The target was a PIN family toxin from a toxin-antitoxin system of Burkholderiales, possibly a single domain of the full protein. Its binding site was largely helical and mixed exposed hydrophobic side chains with polar and basic ones. The binder was a helical miniprotein of 65 residues. All structures and outcomes described here came from computation, and none was measured in an experiment.

Target sequence: MRLVLDTNVVISALVWGGVPYQLLQAAAAGTVDLYTSPVLLDELRGVLARPHLAQRLMGQQRSVEQAVEFYAKLCRSVEPLHTPRTVPNDPDDDHVVATAIEAQAHLIVSGDKHLLQLKDSISIPVLKAQDALLRIGGGDQDRDLSP

Starting binder sequence: SDYEEIEEVFEFAIELLENGEMSDEDVEDIFEELEDFLEENPSEEAEELADDLMDRFISALAAAQ

Structure prediction before any mutation:
């Protein structure tokens, strides 16, 4: 199953954990395939470099570059030929959709209401992280909380 | 209740963030508050609330910096 994660989902996984981090664990285990693009990695790096987020990472003894590289190593990178205007008023969301189309992704994972509103406007479903984790388990309620 | 208290903590924290009134230590305290909430309330309902609150907080952190 091929997934593309919205930048805020990735940030949550890297600085907090929770269900977003369980999606990264699923990728590390080979259960899913994560896709990204150079534009999305640049966006992630830029947001993580902001003071509060960079300071949070330093408290975890990681640099912004180390966090971005960790995520990039879990992903396959694609480069979209076009970035169509799919999400009105949010060009950053257009990059997520373009990456997902190029990767032929099965799911986009986001909590952003603009992306969630596009469910029927694009052929790729958009789910929140909790719902995506359930979909990966085939409807199984198992959480990755084992030791 | 703990659920109402943690919601109020995050709503107030987001307001402070949007006003530029949170230090880095204050931000770390918010993460710790959510960790404590989950330790005291180990349930699927608490995890769902925590994910929602954290998504809102991360969005505010990304926008306010």
């Amino acid at each position: 199953m091929r997934l593309v994660l919205d930048t805020n989902v990735v940030i949550s996984a890297l600085v907090w954990g929770g269900v977003p981090y369980q999606l990264l664990q699923a990728a590390a285990a080979g259960t899913v395939d994560l896709y990204t693009s150079p534009v999305l990695l640049d966006e992630l790096r830029g947001v993580l470099a902001r003071p509060h987020l960079a300071q949070r990472l330093m408290g975890q003894q990681r640099s912004v570059e180390q966090a971005v590289e960790f995520y990039a190593k879990l992903c396959r990178s694609v480069e979209p030929l076009h970035t169509p205007r799919t999400v009105p008023n949010d060009p950053d969301d257009d990059h997520v959709v373009a990456t997902a189309i190029e990767a032929q992704a099965h799911l986009i994972v986001s909590g952003d209401k603009h992306l969630l509103q596009l469910k029927d406007s694009i052929s790729i479903p958009v789910l929140k992280a909790q719902d995506a984790l359930l979909r990966i388990g085939g409807g199984d309620q198992d959480r990755d909380l084992s030791p | 209740s703990d659920y109402e208290e943690i919601e109020e903590v995050f709503e107030f924290a987001i307001e402070l963030l949007e006003n530029g009134e949170m230090s880095d230590e204050d931000v770390e305290d918010i993460f710790e508050e959510l960790e404590d909430f989950l330790e005291e309330n180990p349930s699927e309902e608490a995890e769902e609330l925590a994910d929602d609150l954290m998504d809102r907080f991360i969005s505010a952190l990304a926008a306010a910096q």

At the start, the binder's second helix lay against the target's Val15, Trp16, His52, Gln55 and Arg56. Its third helix met target Ile11, Ser12, Trp16 and Val19, and reached Arg50, His52 and Leu53. Each trial mutated the best design so far, called the template, and was judged against it.

## Trial 1: Asn19Arg

Asn19, in the binder's first helix, had no steady contact with the target. Replacing it with arginine improved the modelled interface, and the mutant became the template. The arginine found no steady partner either, so contacts did not explain the gain. An indirect effect on the helix, or on the charge of this very acidic binder, was possible.

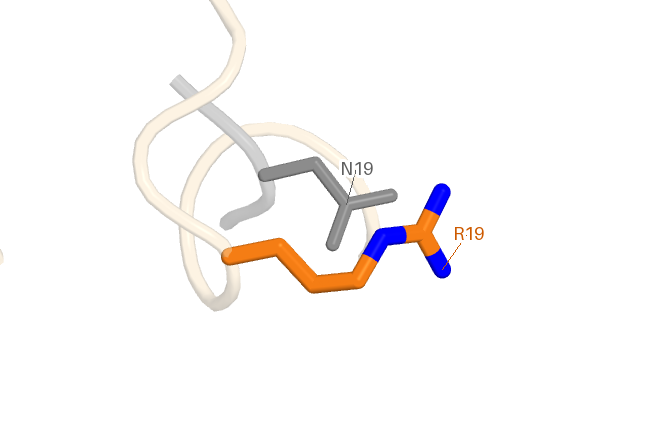
Asn19Arg, with the old side chain in gray and the new in orange; target residues, blue in the close-ups, are too distant to appear here. These views use one predicted model apiece and draw its polar contacts as dashes; the discussion ignores those that don't recur across predictions.

## Trial 2: Asp24Pro

Binder Asp24, in the second helix, hydrogen-bonded to target His52 and rested against it and Gln55. Proline in its place was predicted to be very harmful and was rejected. The binder no longer had a reliable placement on the target. Proline cannot form the side-chain hydrogen bond, which was one likely cause, and its ring also restricts the backbone.

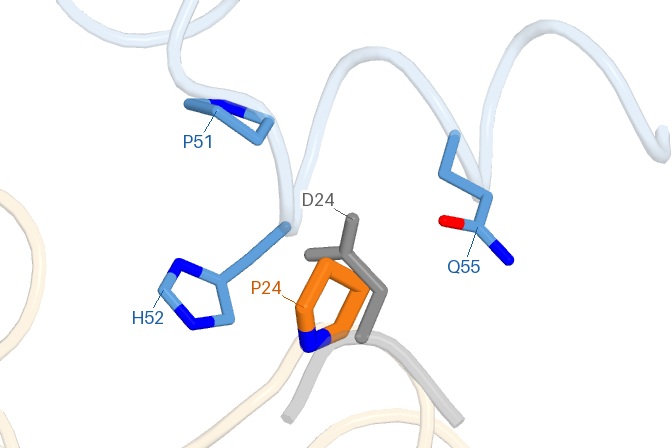
Asp24Pro beside target Pro51, His52 and Gln55.

## Trial 3: Glu35Met and Glu48Met

Two binder glutamates became methionines. Glu35 had lain against target Trp16 and formed a salt bridge with Arg56, while Glu48 had only grazed target Gln130. The modelled interface deteriorated sharply, and the template stayed. No convincing binding arrangement emerged. Exchanging exposed charges for hydrophobic chains may have been unfavorable, but the two mutations could not be judged separately.

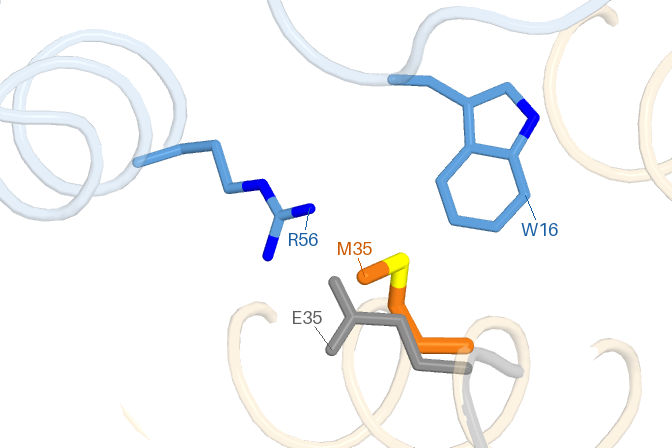
Glu35Met with target Trp16 and Arg56.

## Trial 4: Ala62His

Ala62, near the end of the binder's third helix, hydrogen-bonded through its backbone to target Arg50. Histidine here was predicted to be harmful and was not kept. The binder docked differently, with the histidine hydrogen-bonding to target Ser12 and Trp16 and touching Trp16, Gly18 and Pro20. The ring probably lacked room in the original arrangement, and its new contacts did not compensate.

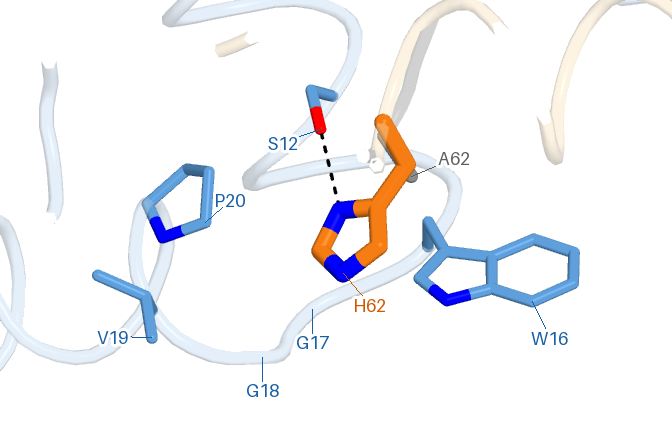
Ala62His, with the old binder laid onto the new pose, near target Ser12, Trp16, Gly18 and Pro20.

## Trial 5: Glu35Gln and Ala64Val

Binder Glu35, which touched target Trp16 and paired with Arg56, became glutamine. Binder Ala64, whose backbone hydrogen-bonded to target Arg50, became valine. The modelled interface improved greatly, and both mutations entered the template.

Gln35 stayed against Trp16 without the salt bridge, Val64 only brushed Arg50, and binder Met22 lost a backbone hydrogen bond to target His52. These losses did not account for the gain, though they showed that the salt bridge was dispensable. A neutral amide may suit the neighborhood of a tryptophan better than a charge, but neither mutation was tested alone.

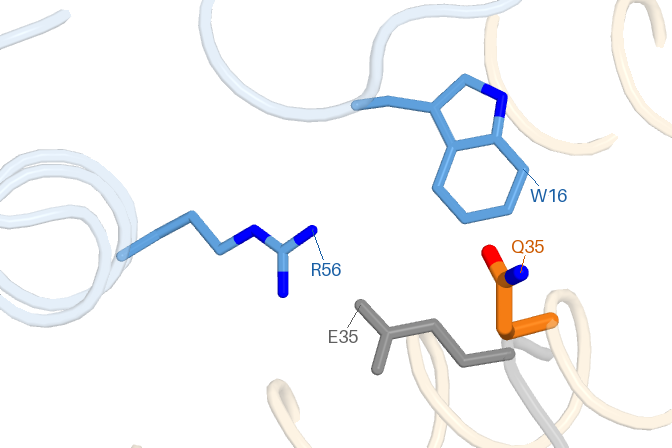
Glu35Gln with target Trp16 and Arg56.

## Trial 6: Asp24Leu

Binder Asp24, still hydrogen-bonded to target His52 and touching Gln55, was changed to leucine. The prediction was strongly unfavorable, so aspartate remained. Leucine lay against target Pro51, His52 and Gln55, and binder Met22 regained its backbone bond to His52. Both leucine and proline removed the side-chain hydrogen bond, suggesting that this polar interaction was worth more than added hydrophobic contact.

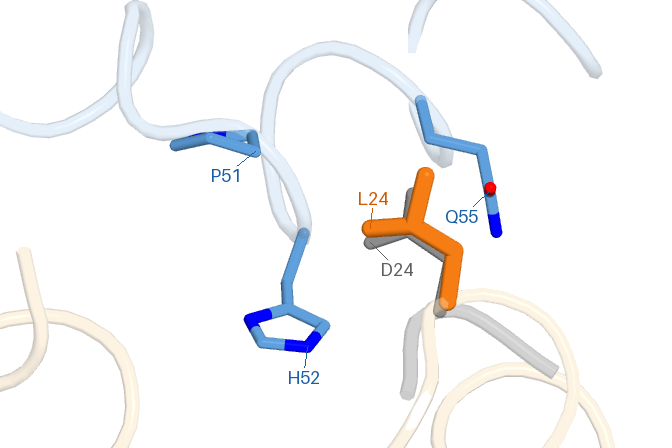
Asp24Leu beside target Pro51, His52 and Gln55.

## Trial 7: Val27Ala

Binder Val27, which rested on target His52, was shortened to alanine. This was predicted to be harmless but brought no clear gain, and the template was unchanged. Alanine still reached His52, while backbone hydrogen bonds appeared from binder Met22 to His52 and from binder Val64 to target Arg50. Valine's extra methyl groups apparently contributed little.

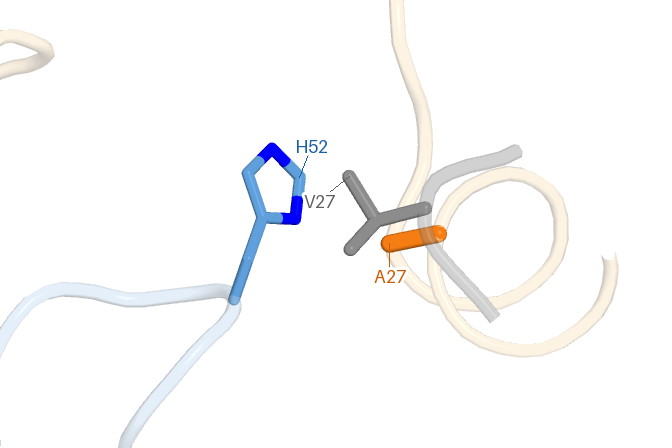
Val27Ala next to target His52.

## Trial 8: Met54Val

Valine replaced Met54, a residue of the binder's third helix that leaned on target Trp16. The modelled interface neither improved nor deteriorated appreciably, and methionine was retained. Valine touched both Trp16 and target Ser12. Binder Asp51 gained contact with target Pro20, while binder Phe31 lost contact with target Val15. A shorter hydrophobic side chain seemed able to serve here, with small adjustments nearby.

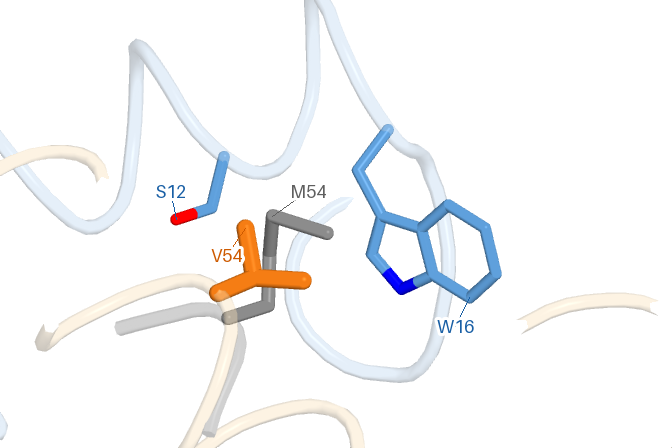
Met54Val with target Ser12 and Trp16.

## Trial 9: Leu38Phe

Binder Leu38, in the second helix, also lay against target Trp16. Its mutation to phenylalanine made the modelled interface much worse and was discarded. The new ring had no steady contact with the target, and binder Ile58 lost its contact with target Asn8. Aromatic rings often pair well, but this one probably could not fit where leucine had met the tryptophan.

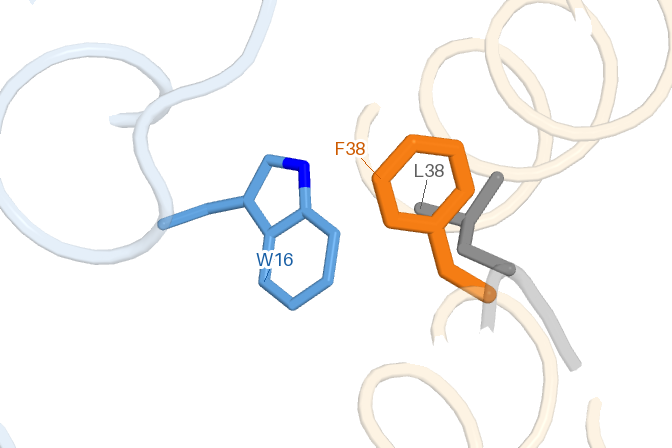
Leu38Phe and target Trp16.

## Trial 10: Leu61Glu

Leu61, in the binder's third helix, sat against target His52 and Leu53. Glutamate at this position was predicted to be severely harmful, and leucine stayed. The complex could no longer be modelled with confidence. The likely cause was the loss of hydrophobic packing, together with the cost of stripping water from a carboxylate beside Leu53.

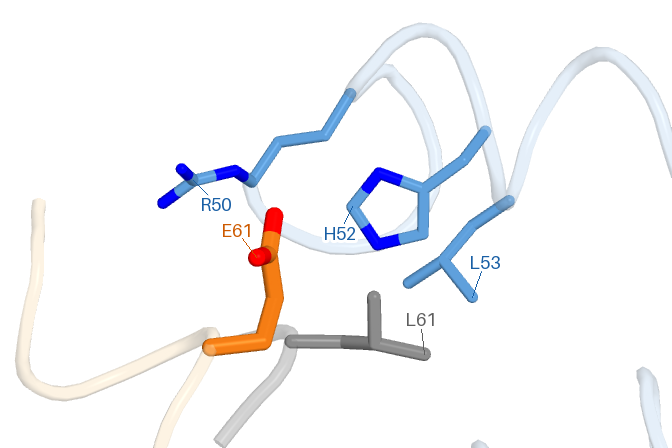
Leu61Glu among target Arg50, His52 and Leu53.

## Trial 11: Phe31Met

Binder Phe31 spanned target Val15, Trp16 and Arg56. With methionine in its place, the modelled interface deteriorated, and the mutation was dropped. Methionine kept Trp16 and Arg56 but missed Val15. Since Met54Val had lost the same contact without penalty, the better explanation was probably the ring itself, a broad, rigid surface suited to tryptophan and arginine neighbors.

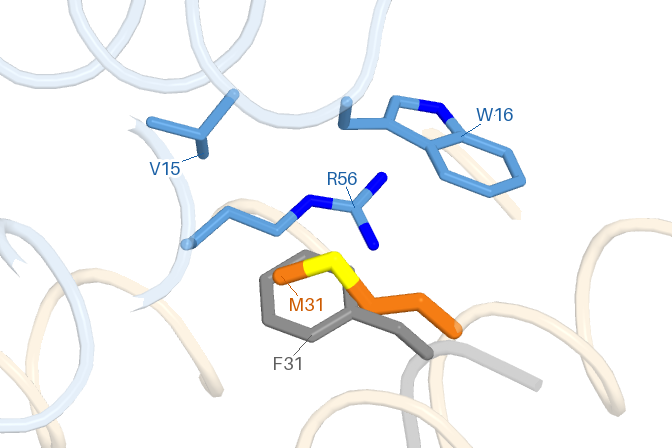
Phe31Met with target Val15, Trp16 and Arg56.

## Trial 12: Glu47Gln and Ala62Asn

Binder Glu47, in marginal contact with target Gln130, became glutamine, and binder Ala62, with its backbone bond to target Arg50, became asparagine. Together they were predicted to be highly harmful, and neither was adopted. No dependable pose was found. Crowding at position 62 would agree with the histidine result, although Glu47Gln could have contributed.

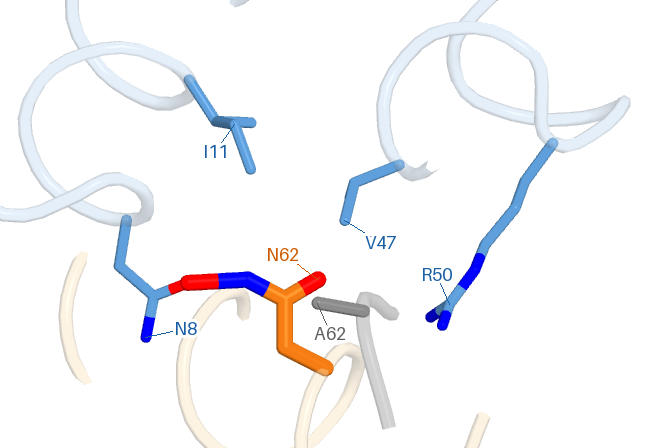
Ala62Asn near target Asn8, Ile11, Val47 and Arg50.

## Trial 13: Leu34Gly

Binder Leu34, another neighbor of target Trp16, was reduced to glycine. A large deterioration of the modelled interface followed, leaving the template as it was. Glycine scarcely reached Trp16. Binder Asp51 gained a hydrogen bond to that tryptophan, and binder Ile58 gained target Val15 but lost Asn8. The mutation probably left a cavity beside Trp16 and may also have loosened the helix, as glycine tends to do.

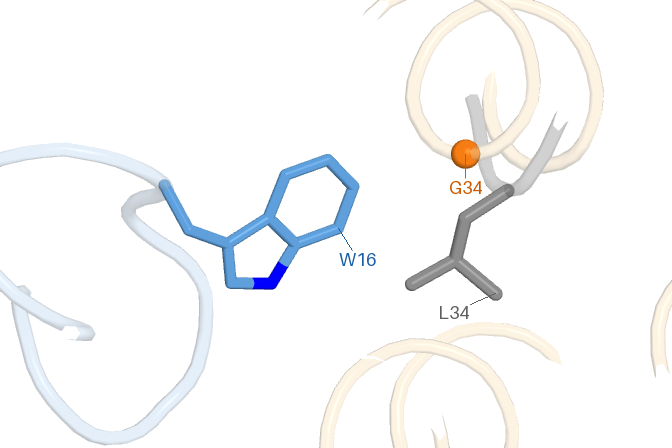
Leu34Gly next to target Trp16.

## Trial 14: Ser59Glu and Ala62Val

Binder Ser59, hydrogen-bonded to target Asn8, became glutamate, while binder Ala62, bonded through its backbone to target Arg50, became valine. The pair was predicted to be harmful and was set aside. Glu59 only skimmed Asn8. Val62 kept the backbone bond and reached target Val47, but binder Leu61 lost contact with target Leu53. Either the missing serine bond or displacement by the bulkier valine could have been responsible.

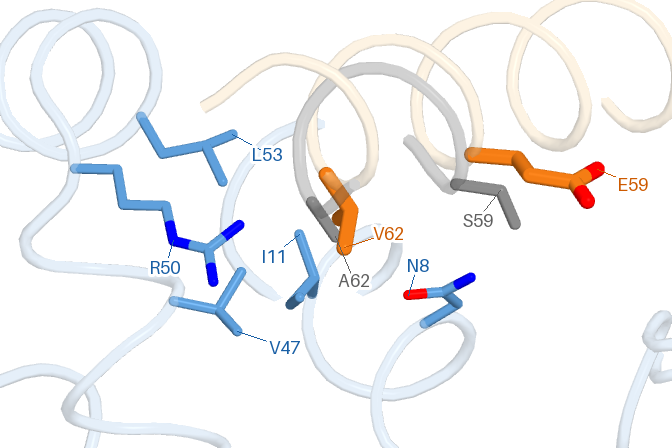
Ala62Val and Ser59Glu near target Asn8, Ile11, Val47, Arg50 and Leu53.

## Trial 15: Asp51Gln and Ala63Tyr

Glutamine replaced binder Asp51, which lay against target Val19, and tyrosine replaced binder Ala63, which grazed target Arg50. The modelled interface deteriorated, so neither was carried forward. Gln51 met target Trp16 and Pro20 instead of Val19, and Tyr63 made only glancing contact with target Asn8 and Arg50. Binder Met22 regained its backbone bond to target His52, but binder Leu38 parted from Trp16. The longer glutamine may have disturbed packing around the tryptophan, though its effect was not isolated.

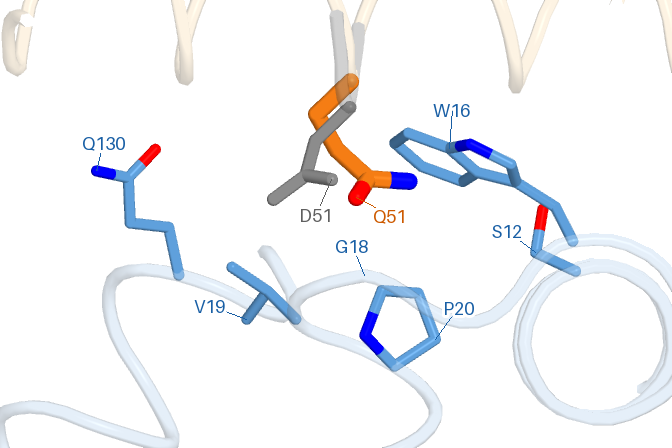
Asp51Gln near target Trp16, Val19 and Pro20.

## Trial 16: Met22Ser and Ala62Val

Met22, a binder loop residue in faint contact with target His52, became serine. Binder Ala62, the backbone partner of target Arg50, again became valine. This combination was predicted to be harmful, and the template stood. Ser22 remained marginal at His52, while Val62 lacked the backbone bond and only brushed target Asn8, Ile11 and Val47. Every design with a larger residue at position 62 had fared worse, suggesting limited space, although only histidine was tested alone.

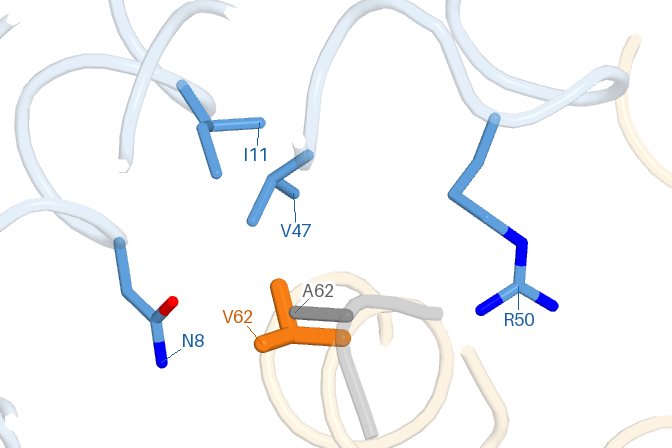
Ala62Val near target Asn8, Ile11, Val47 and Arg50.

## Trial 17: Asp55Leu

Binder Asp55, in the third helix, touched target Gly111. Leucine here was predicted to be helpful and joined the template. It settled against target Asn8 and Val9, while binder Ser59 lost its hydrogen bond to Asn8. Hydrophobic contact with Val9 probably outweighed that loss, and removing a negative charge near target Asp112 may also have helped.

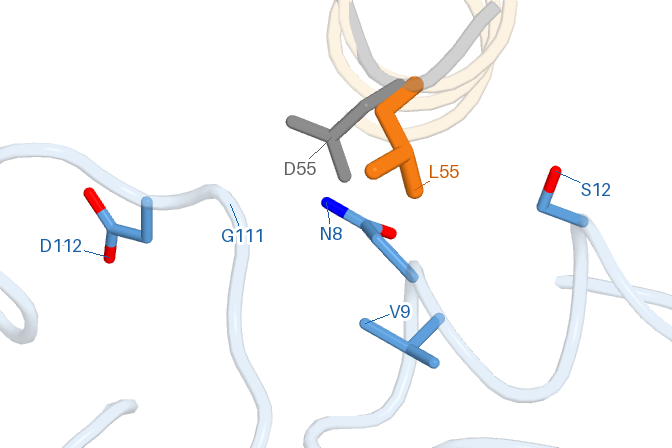
Asp55Leu among target Asn8, Val9, Ser12, Gly111 and Asp112.

## The final design

The best design carried Asn19Arg, Glu35Gln, Asp55Leu and Ala64Val. Its interface was modelled with confidence and was predicted to be far better than that of the starting binder.

Final binder sequence: SDYEEIEEVFEFAIELLERGEMSDEDVEDIFEELQDFLEENPSEEAEELADDLMLRFISALAAVQ

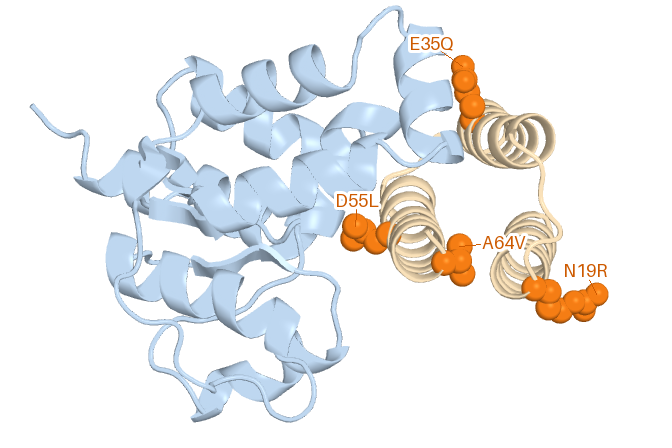
The final complex, with the target in pale blue, the binder in pale orange and the mutated side chains as orange spheres.

## What the target wants

The predictions favored a closely fitted hydrophobic surround for target Trp16, with an aromatic ring at binder position 31 and leucines at 34 and 38. Position 54 accepted either methionine or valine. Neutral glutamine at 35 belonged to the best design, although its benefit was not separated from that of Val64.

Along the binder's third helix, the predictions favored leucine at 55 against target Asn8 and Val9, leucine at 61 against target His52 and Leu53, and a small alanine at 62, whose backbone bonded to target Arg50. Binder Ile58 covered target Asn8, Ile11 and Ser12, and binder Glu28 paired with target Arg56, but neither was varied. Target His52 was best served by a hydrogen-bonding aspartate at binder position 24, while valine or alanine sufficed at 27. Away from the interface, arginine was preferred to asparagine at 19.

The changes to avoid, according to the predictions, were removing the polar group at 24, losing the ring at 31, emptying position 34, enlarging 38 or 62, and placing a negative charge at 61. New contacts alone did not guarantee a better modelled interface, and the mutation that added them successfully put a hydrophobic side chain beside a hydrophobic partner while leaving the packing around Trp16 intact.